Student: The target is a RidA family protein from Listeria booriae: MKKSRNPKNIHPPLANYVHQIEINNPMKVLILSGQIGMNQEQVIPNDSVEQWEIALANIKANIEAANLEVADITKMTFYVVEPIESSIRGSILDNFFAGHKPCMTYLQIKALANPALKVEIDVEIYK

The starting nanobody, numbered sequentially along its chain, is: DVQLQASGGGSVQAGGSLRLSCVASQNIPPNIVLGWYRQVPGSQRERVALINDRGTVYAGSVEGRFTISRDNAKNSIYLQMNNLKPEDSAVYYCRAVLSPAYWGQGTQVTVSS

Predicted structure:
């Protein structure tokens, strides 16, 4: 059982996320390694938007392999070297989540392990 | 899947203008990010311009010369290219962000000096 909540005595969420998700007796937990913008042929596109598309597609593929779906995502953490313009990023995430609002943490960082990488994303699911 | 077909390419002298069109195979919600990309043989594709319902973003190399626009009633986006330079010569592609990676054939733009 999951319960989303935004306590009224703190600031409202600044984007399409929730402050918390309370989980009671999860039947399944899925933890992903950080997902990157690398395709099956091990190509990393120069374009940051293309890297986001691939990373999100890789997340979806991992989740579906566990018989889960994007709407089951509980927490997503973003490590971003080269930011995308905020309205574009918002549209990409809104389309990916299709109305689902997980918990989110977004960090701009100096570098990732491979210098060609511009984004890496962690995902946790408690269902 | 949304499939997009780009057209309007051609040959033009430096300083000239072209207008590219891109028509989607089905209705695209206004908040979907659409864009133009280009590719020179032997190089990776380069993002030229993006548009959603809140704004536009341009590559630095085309800012001030190119304008992306969208007509939701026609499921189309356009790229107005002004003051064209030989380095703008490429195959131009359009696509929706988060669609499966399907680039189609694109449309050739050739700018001669």
């Amino acid at each position: 059982m999951k319960k989303s909540r935004n306590p009224k005595n703190i600031h409202p969420p600044l984007a399409n996320y929730v402050h918390q998700i309370e989980i009671n007796n999860p039947m399944k937990v899925l933890i992903l390694s950080g997902q990157i913008g690398m395709n099956q042929e091990q190509v990393i596109p120069n374009d940051s938007v293309e890297q986001w598309e691939i990373a999100l597609a890789n997340i979806k593929a991992n989740i579906e392999a566990a018989n889960l779906e994007v709407a089951d995502i509980t927490k997503m953490t973003f490590y971003v070297v080269e930011p995308i313009e905020s309205s574009i990023r918002g549209s990409i995430l809104d389309n990916f989540f299709a109305g689902h609002k997980p918990c989110m943490t977004y960090l701009q960082i100096k570098a990732l392990a491979n210098p060609a990488l511009k984004v890496e994303i962690d995902v946790e699911i408690y269902k | 899947d949304v499939q997009l077909q780009a057209s309007g390419g051609g040959s033009v002298q430096a300083g000239g203008s072209l207008r590219l069109s891109c028509v989607a195979s089905q209705n695209i919600p206004p908040n979907i990010v659409l864009g133009w990309y280009r590719q020179v043989p032997g190089s990776q594709r380069e993002r030229v311009a993006l548009i959603n319902d809140r704004g536009t973003v341009y590559a630095g190399s085309v800012e001030g010369r190119f304008t992306i626009s969208r007509d939701n009633a026609k499921n189309s986006i356009y790229l107005q290219m002004n003051n064209l330079k030989p380095e703008d010569s490429a195959v131009y592609y359009c696509r929706a962000v988060l669609s499966p990676a399907y680039w189609g054939q694109g449309t050739q733009v050739t700018v001669s000096s």

All structures and binding changes here come from computational predictions, not measurements.

How would you describe the impact of A101G on binding?

Tutor: Negligible, most likely. Position 101 is in the binder's CDR3, and neither alanine nor glycine makes steady contact with the target, so the methyl group seems dispensable. We keep the starting design as the current lead.

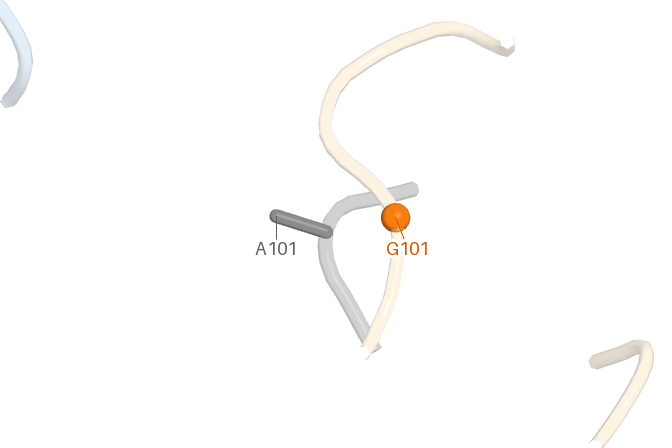
A101G, with no target residue close enough to draw; close-ups show old side chains in gray, new ones in orange and target residues in blue. Dashes in these pictures mark polar contacts in a single prediction; the description keeps to bonds found in a majority of the models.

Student: In which direction does L50W push binding?

Tutor: Sharply downward, by prediction. L50 in the binder's CDR2 rests against the target's I88, a hydrophobic pairing. With tryptophan, the complex has no reliable modelled arrangement. The large ring may not fit, though there are no contacts to confirm that.

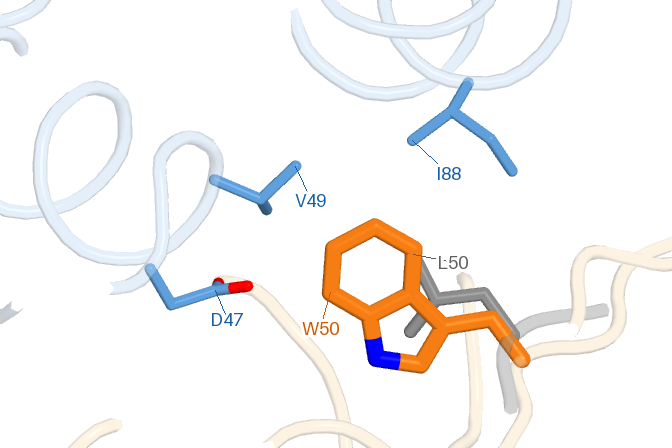
L50W with target residues D47, V49 and I88.

Student: Do L50S and V97H together cost us anything in binding?

Tutor: No, predicted binding holds. Serine only grazes the target's I88. In CDR3, histidine trades valine's packing against the target's V49, E53 and I92 for a hydrogen bond to E53. The binder's N52 and L98 lose hydrogen bonds, while its framework residues Y37 and Q44 gain them, perhaps compensating. The current lead stays.

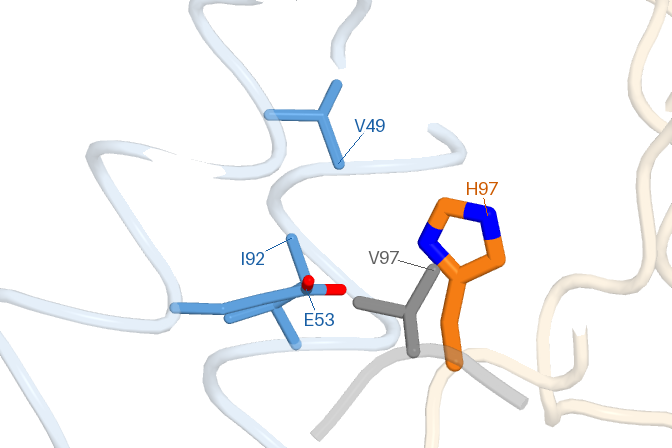
V97H with target residues V49, E53 and I92.

Student: What impact do V97I and L98E have?

Tutor: Probably very little. Isoleucine, branched and hydrophobic like valine, touches the same three target residues. Glutamate loses leucine's packing against the target's E53, I92, N95 and F96, but retains the backbone hydrogen bond to E53. That bond may matter more than the side chain at 98. Neither mutation is kept.

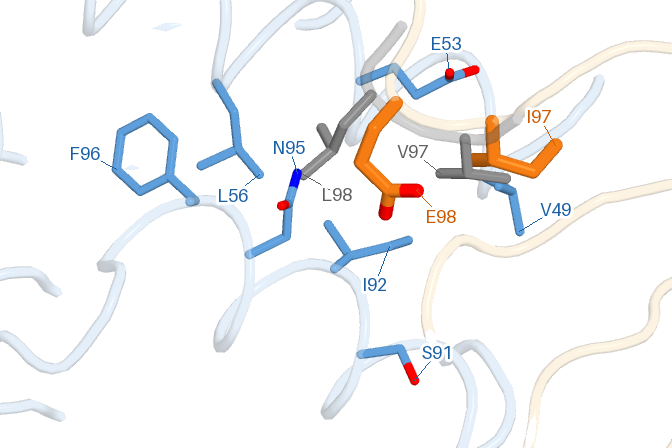
V97I and L98E with target residues including V49, E53, I92 and F96.

Student: Which way do N31T and I32T move binding?

Tutor: Nowhere; it is predicted to stay put. In CDR1, the binder's N31 makes a backbone hydrogen bond to the target's S91, and I32 leans on the target's N95. The threonines only brush that surface, which suggests these contacts contribute little. We leave both out.

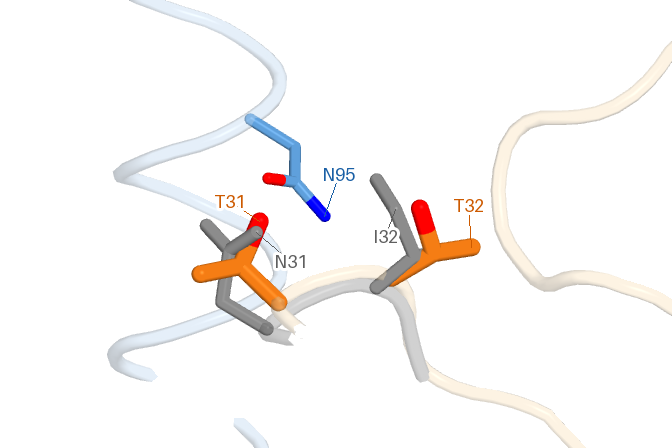
N31T and I32T with target residue N95.

Student: Is there a binding cost to R54D with L98S?

Tutor: No, the pair gains predicted binding. Position 54 in CDR2 touches the target's S87 as either residue. Serine at 98 gives up leucine's packing but keeps the backbone bond to the target's E53, and the binder's Y37 gains a hydrogen bond to the target's D47. These contacts don't clearly explain the gain, and neither mutation can take sole credit. Both enter the current lead.

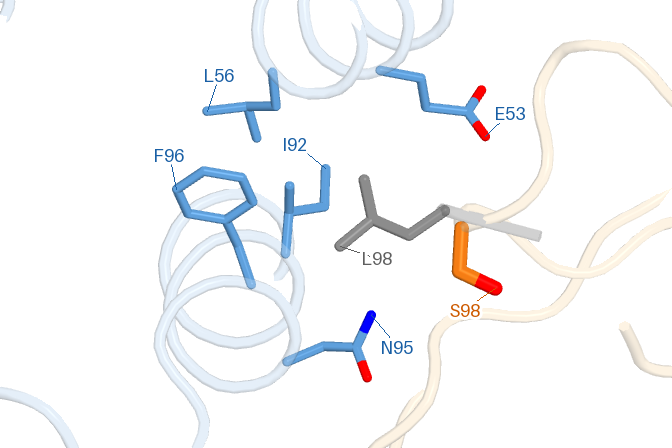
L98S with target residues E53, L56, I92, N95 and F96.

Student: How would you describe the impact of D54R with V97A?

Tutor: Strongly negative, most likely. Arginine shifts from the target's S87 to G90 and S91, and forms a salt bridge with its D94. Alanine, however, loses valine's packing against the target's V49 and I92 and scarcely reaches E53, while the binder's S98 loses its backbone bond. I suspect the loosened CDR3, but the reversal at 54 could contribute.

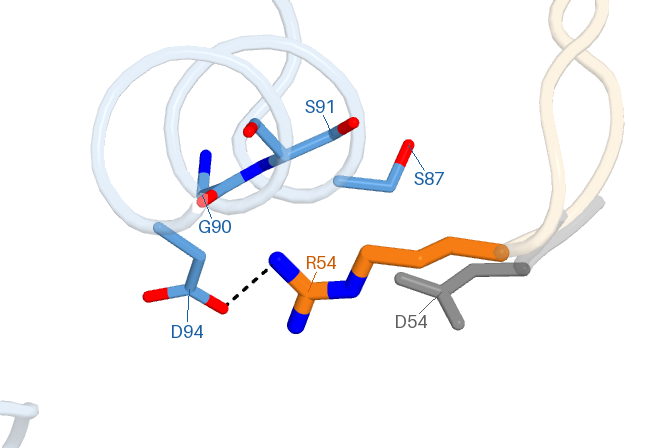
D54R with target residues S87, G90, S91 and D94, the old binder overlaid on the new pose.

Student: In which direction does N52W push binding?

Tutor: Far downward, in the prediction. The binder's N52, in CDR2, hydrogen-bonds to the target's S87 backbone and to S91. Tryptophan leaves no dependable pose to inspect. Plausibly, its bulky ring cannot replace a small amide so close to the helix.

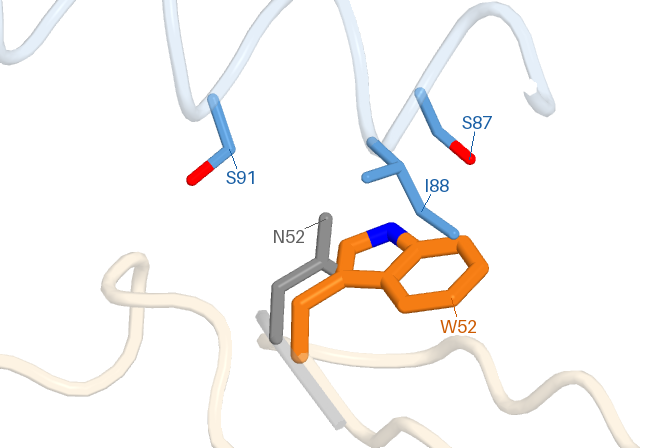
N52W with target residues S87, I88 and S91.

Student: Does V97N cost us anything?

Tutor: Yes, a great deal of predicted binding is lost. Asparagine hydrogen-bonds to the target's E53 but abandons V49 and I92, and the binder's S98 loses its backbone bond. This single mutation suggests that a polar contact poorly replaces valine's hydrophobic fit here. Histidine was tolerated earlier, but alongside L50S and with leucine still at 98.

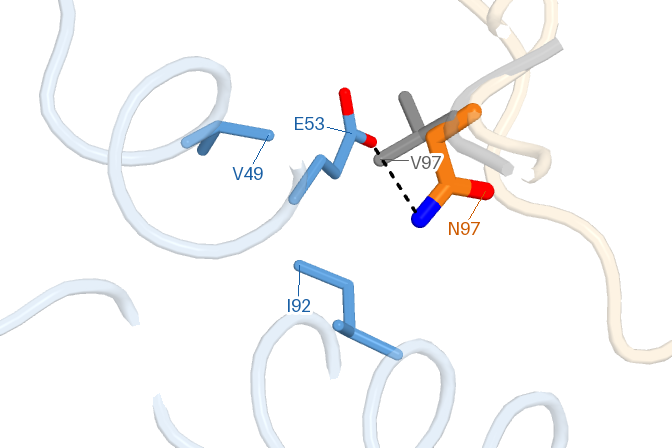
V97N with target residues V49, E53 and I92.

Student: What is the impact of N52L?

Tutor: Negative, most likely. Leucine is near asparagine's size and lies against the target's S87 and I88, but its side chain cannot hydrogen-bond. Both bonds disappear, as does the contact between the binder's I32 and the target's N95. So polarity seems to matter at 52, as well as size.

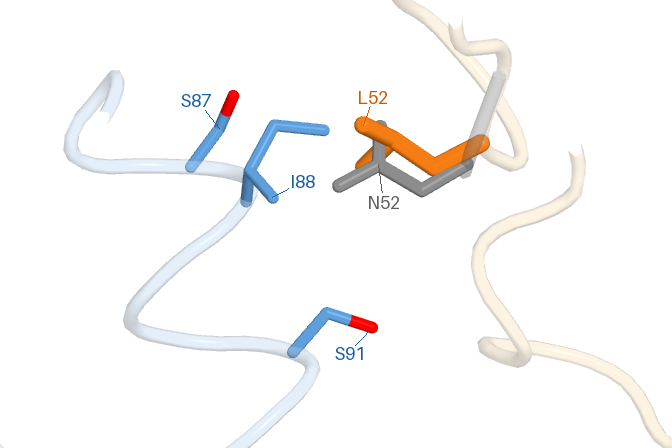
N52L with target residues S87, I88 and S91.

Student: Where do D54H and V97Y take binding?

Tutor: Steeply downward, by prediction. Histidine touches the target's S87 as aspartate does. Tyrosine reaches the target's V49 and E53 but misses I92, and the binder's S98 again loses its backbone bond. The ring may displace CDR3, although histidine's share of the loss is unknown.

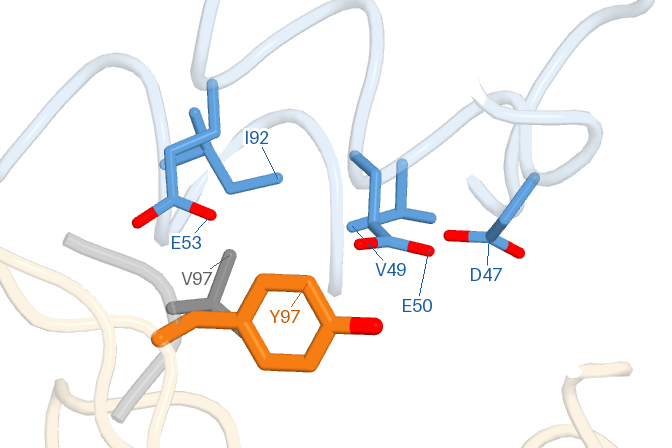
V97Y with target residues D47, V49, E50, E53 and I92.

Student: Do we pay anything for N52M with D54T?

Tutor: Yes, predicted binding falls heavily. Methionine contacts the target's S87, I88 and S91 without asparagine's hydrogen bonds, and threonine hardly meets S87. The binder's I32 and V33 also lose their packing. That fits a need for hydrogen bonding at 52, though both mutations may contribute.

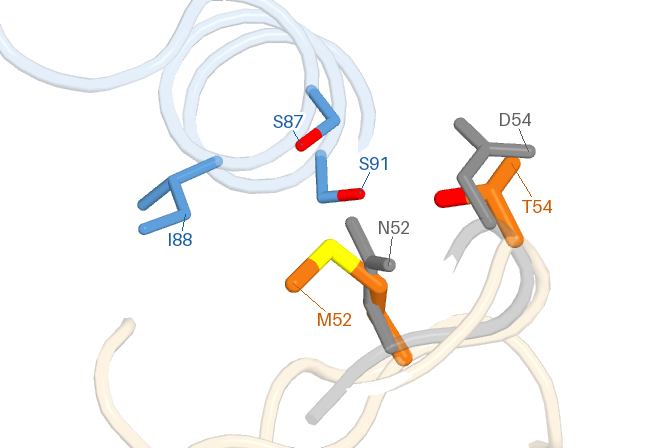
N52M and D54T with target residues S87, I88 and S91.

Student: How would you describe the impact of S99I?

Tutor: Positive, most likely. Serine at this CDR3 position only skims the target's E53. Isoleucine reaches L56, A57 and F96, a hydrophobic patch spanning two target helices. Covering those nonpolar side chains probably explains the gain, and S99I joins the current lead.

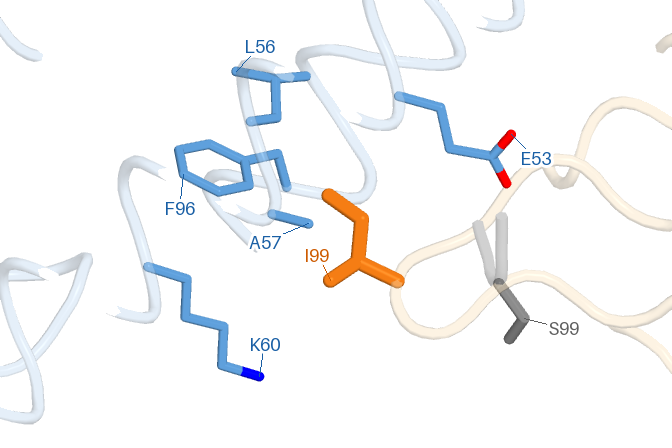
S99I with target residues E53, L56, A57, K60 and F96.

Student: In which direction do I32T and I99S push binding?

Tutor: Downward, according to the prediction. Threonine loses contact with the target's N95, and serine gives up its L56, A57 and F96. The binder's Y37 also stops packing against the target's D47. Since I32T was tolerated in an earlier pair, uncovering the hydrophobic patch is the likelier cause.

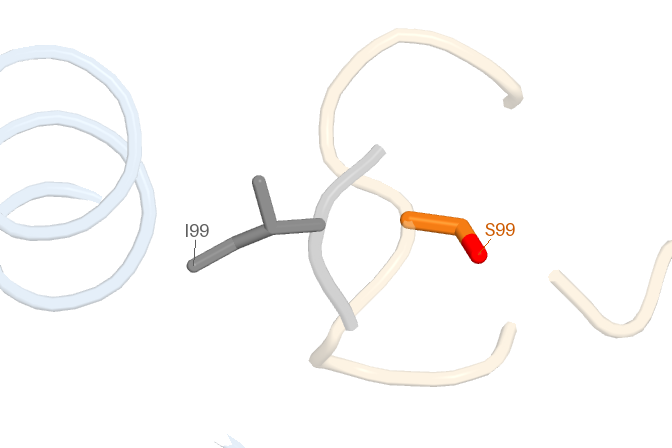
I99S, with the old binder overlaid on the new pose and no target residue close enough to draw.

Student: Do L50D and S98P cost us binding?

Tutor: Yes, the predicted loss is large, and no trustworthy pose emerges. Aspartate would put a charge beside the target's hydrophobic I88. Proline lacks a backbone NH and constrains the loop, so it could disrupt the bond from the binder's position 98 to the target's E53. Either might be responsible.

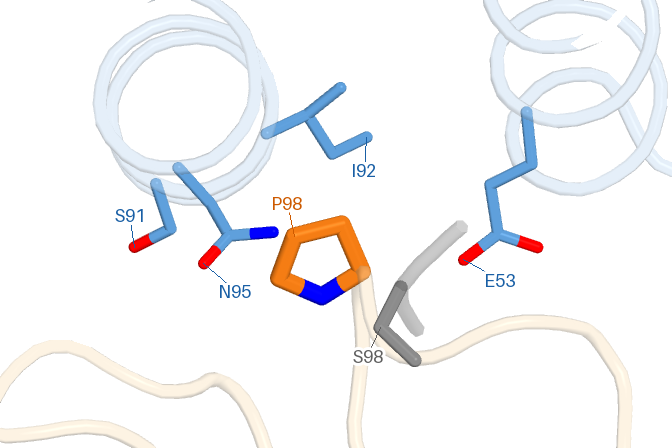
S98P with target residues E53, S91, I92 and N95.

Student: What impact does D53Q have together with V97N?

Tutor: A strongly negative one, most likely. The binder's D53, in CDR2, only grazes the target's S91, and glutamine makes no steady contact. Asparagine again swaps the target's V49 and I92 for E53, while the binder's N52 and S98 each lose a hydrogen bond. V97N alone was very damaging, so we learn little about D53Q.

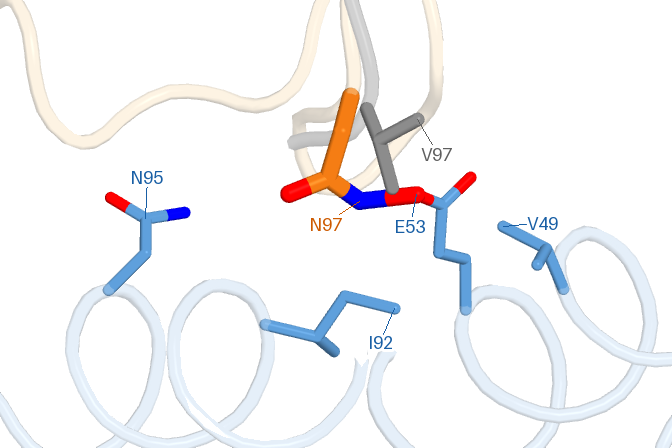
V97N with target residues V49, E53, I92 and N95.

Student: Which way do I28L and G55V move binding?

Tutor: Upward, by prediction. Position 28 in CDR1 has no steady target contact with either residue. In CDR2, valine settles against the target's S87 and I88, where glycine offered no side chain. The binder's N52 also gains contact with I88, while its V57 leaves I88 and its I32 leaves the target's N95. The new packing at 55 is the likelier source of the gain, though it isn't isolated. Both mutations are kept.

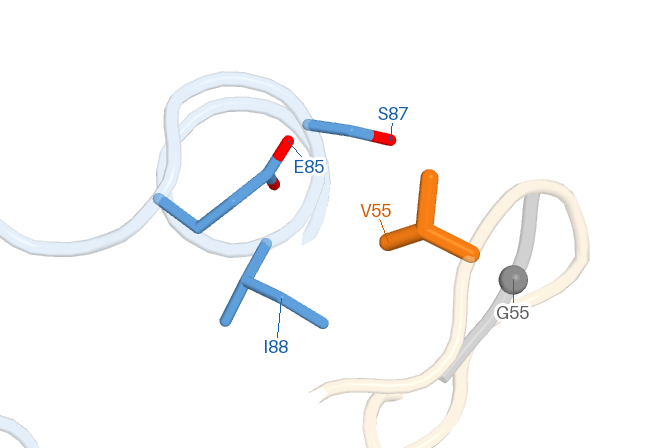
G55V with target residues E85, S87 and I88.

Student: Which candidate is best overall?

Tutor: That one, carrying I28L, R54D, G55V, L98S and S99I. Its modelled interface is confident, and its predicted binding is far better than the starting design's.

Its sequence is: DVQLQASGGGSVQAGGSLRLSCVASQNLPPNIVLGWYRQVPGSQRERVALINDDVTVYAGSVEGRFTISRDNAKNSIYLQMNNLKPEDSAVYYCRAVSIPAYWGQGTQVTVSS

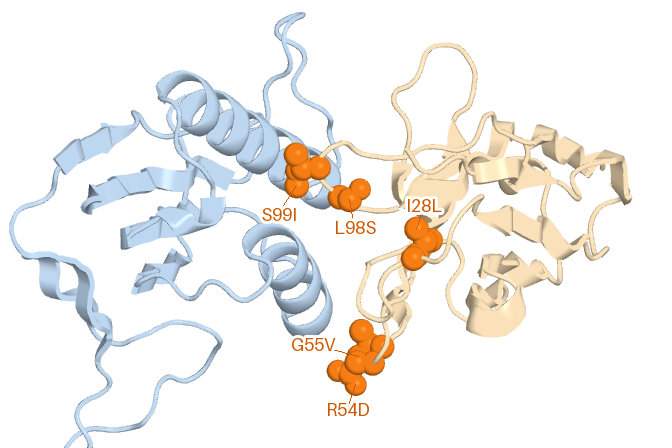
The final complex, with the target pale blue, the binder pale orange and side chains that differ from the start as orange spheres.

Student: What does this target want from a binder?

Tutor: The predictions favor hydrophobic side chains on its helices, with well-placed hydrogen bonds beside them. In the binder's CDR3, that means valine or perhaps isoleucine at 97 against the target's V49 and I92, and isoleucine at 99 over its L56, A57 and F96. Position 98 accepts different side chains, with serine preserving the backbone bond to the target's E53.

In CDR2, they favor asparagine at 52, bonding to the target's S87 and S91, with V33, L50 and V55 of the binder gathered around the target's I88. The binder's D54 also hydrogen-bonds to S87 in the final model. Salt bridges from the binder's R47 and R95 to the target's D47 and E53, respectively, complete the interface along with framework contacts, though their importance is untested.

The predictions disfavor tryptophan at 50, hydrophobic replacements at 52, asparagine at 97 and a return to serine at 99. Alanine or tyrosine at 97, aspartate at 50 and proline at 98 also look risky, although each appears only alongside another mutation.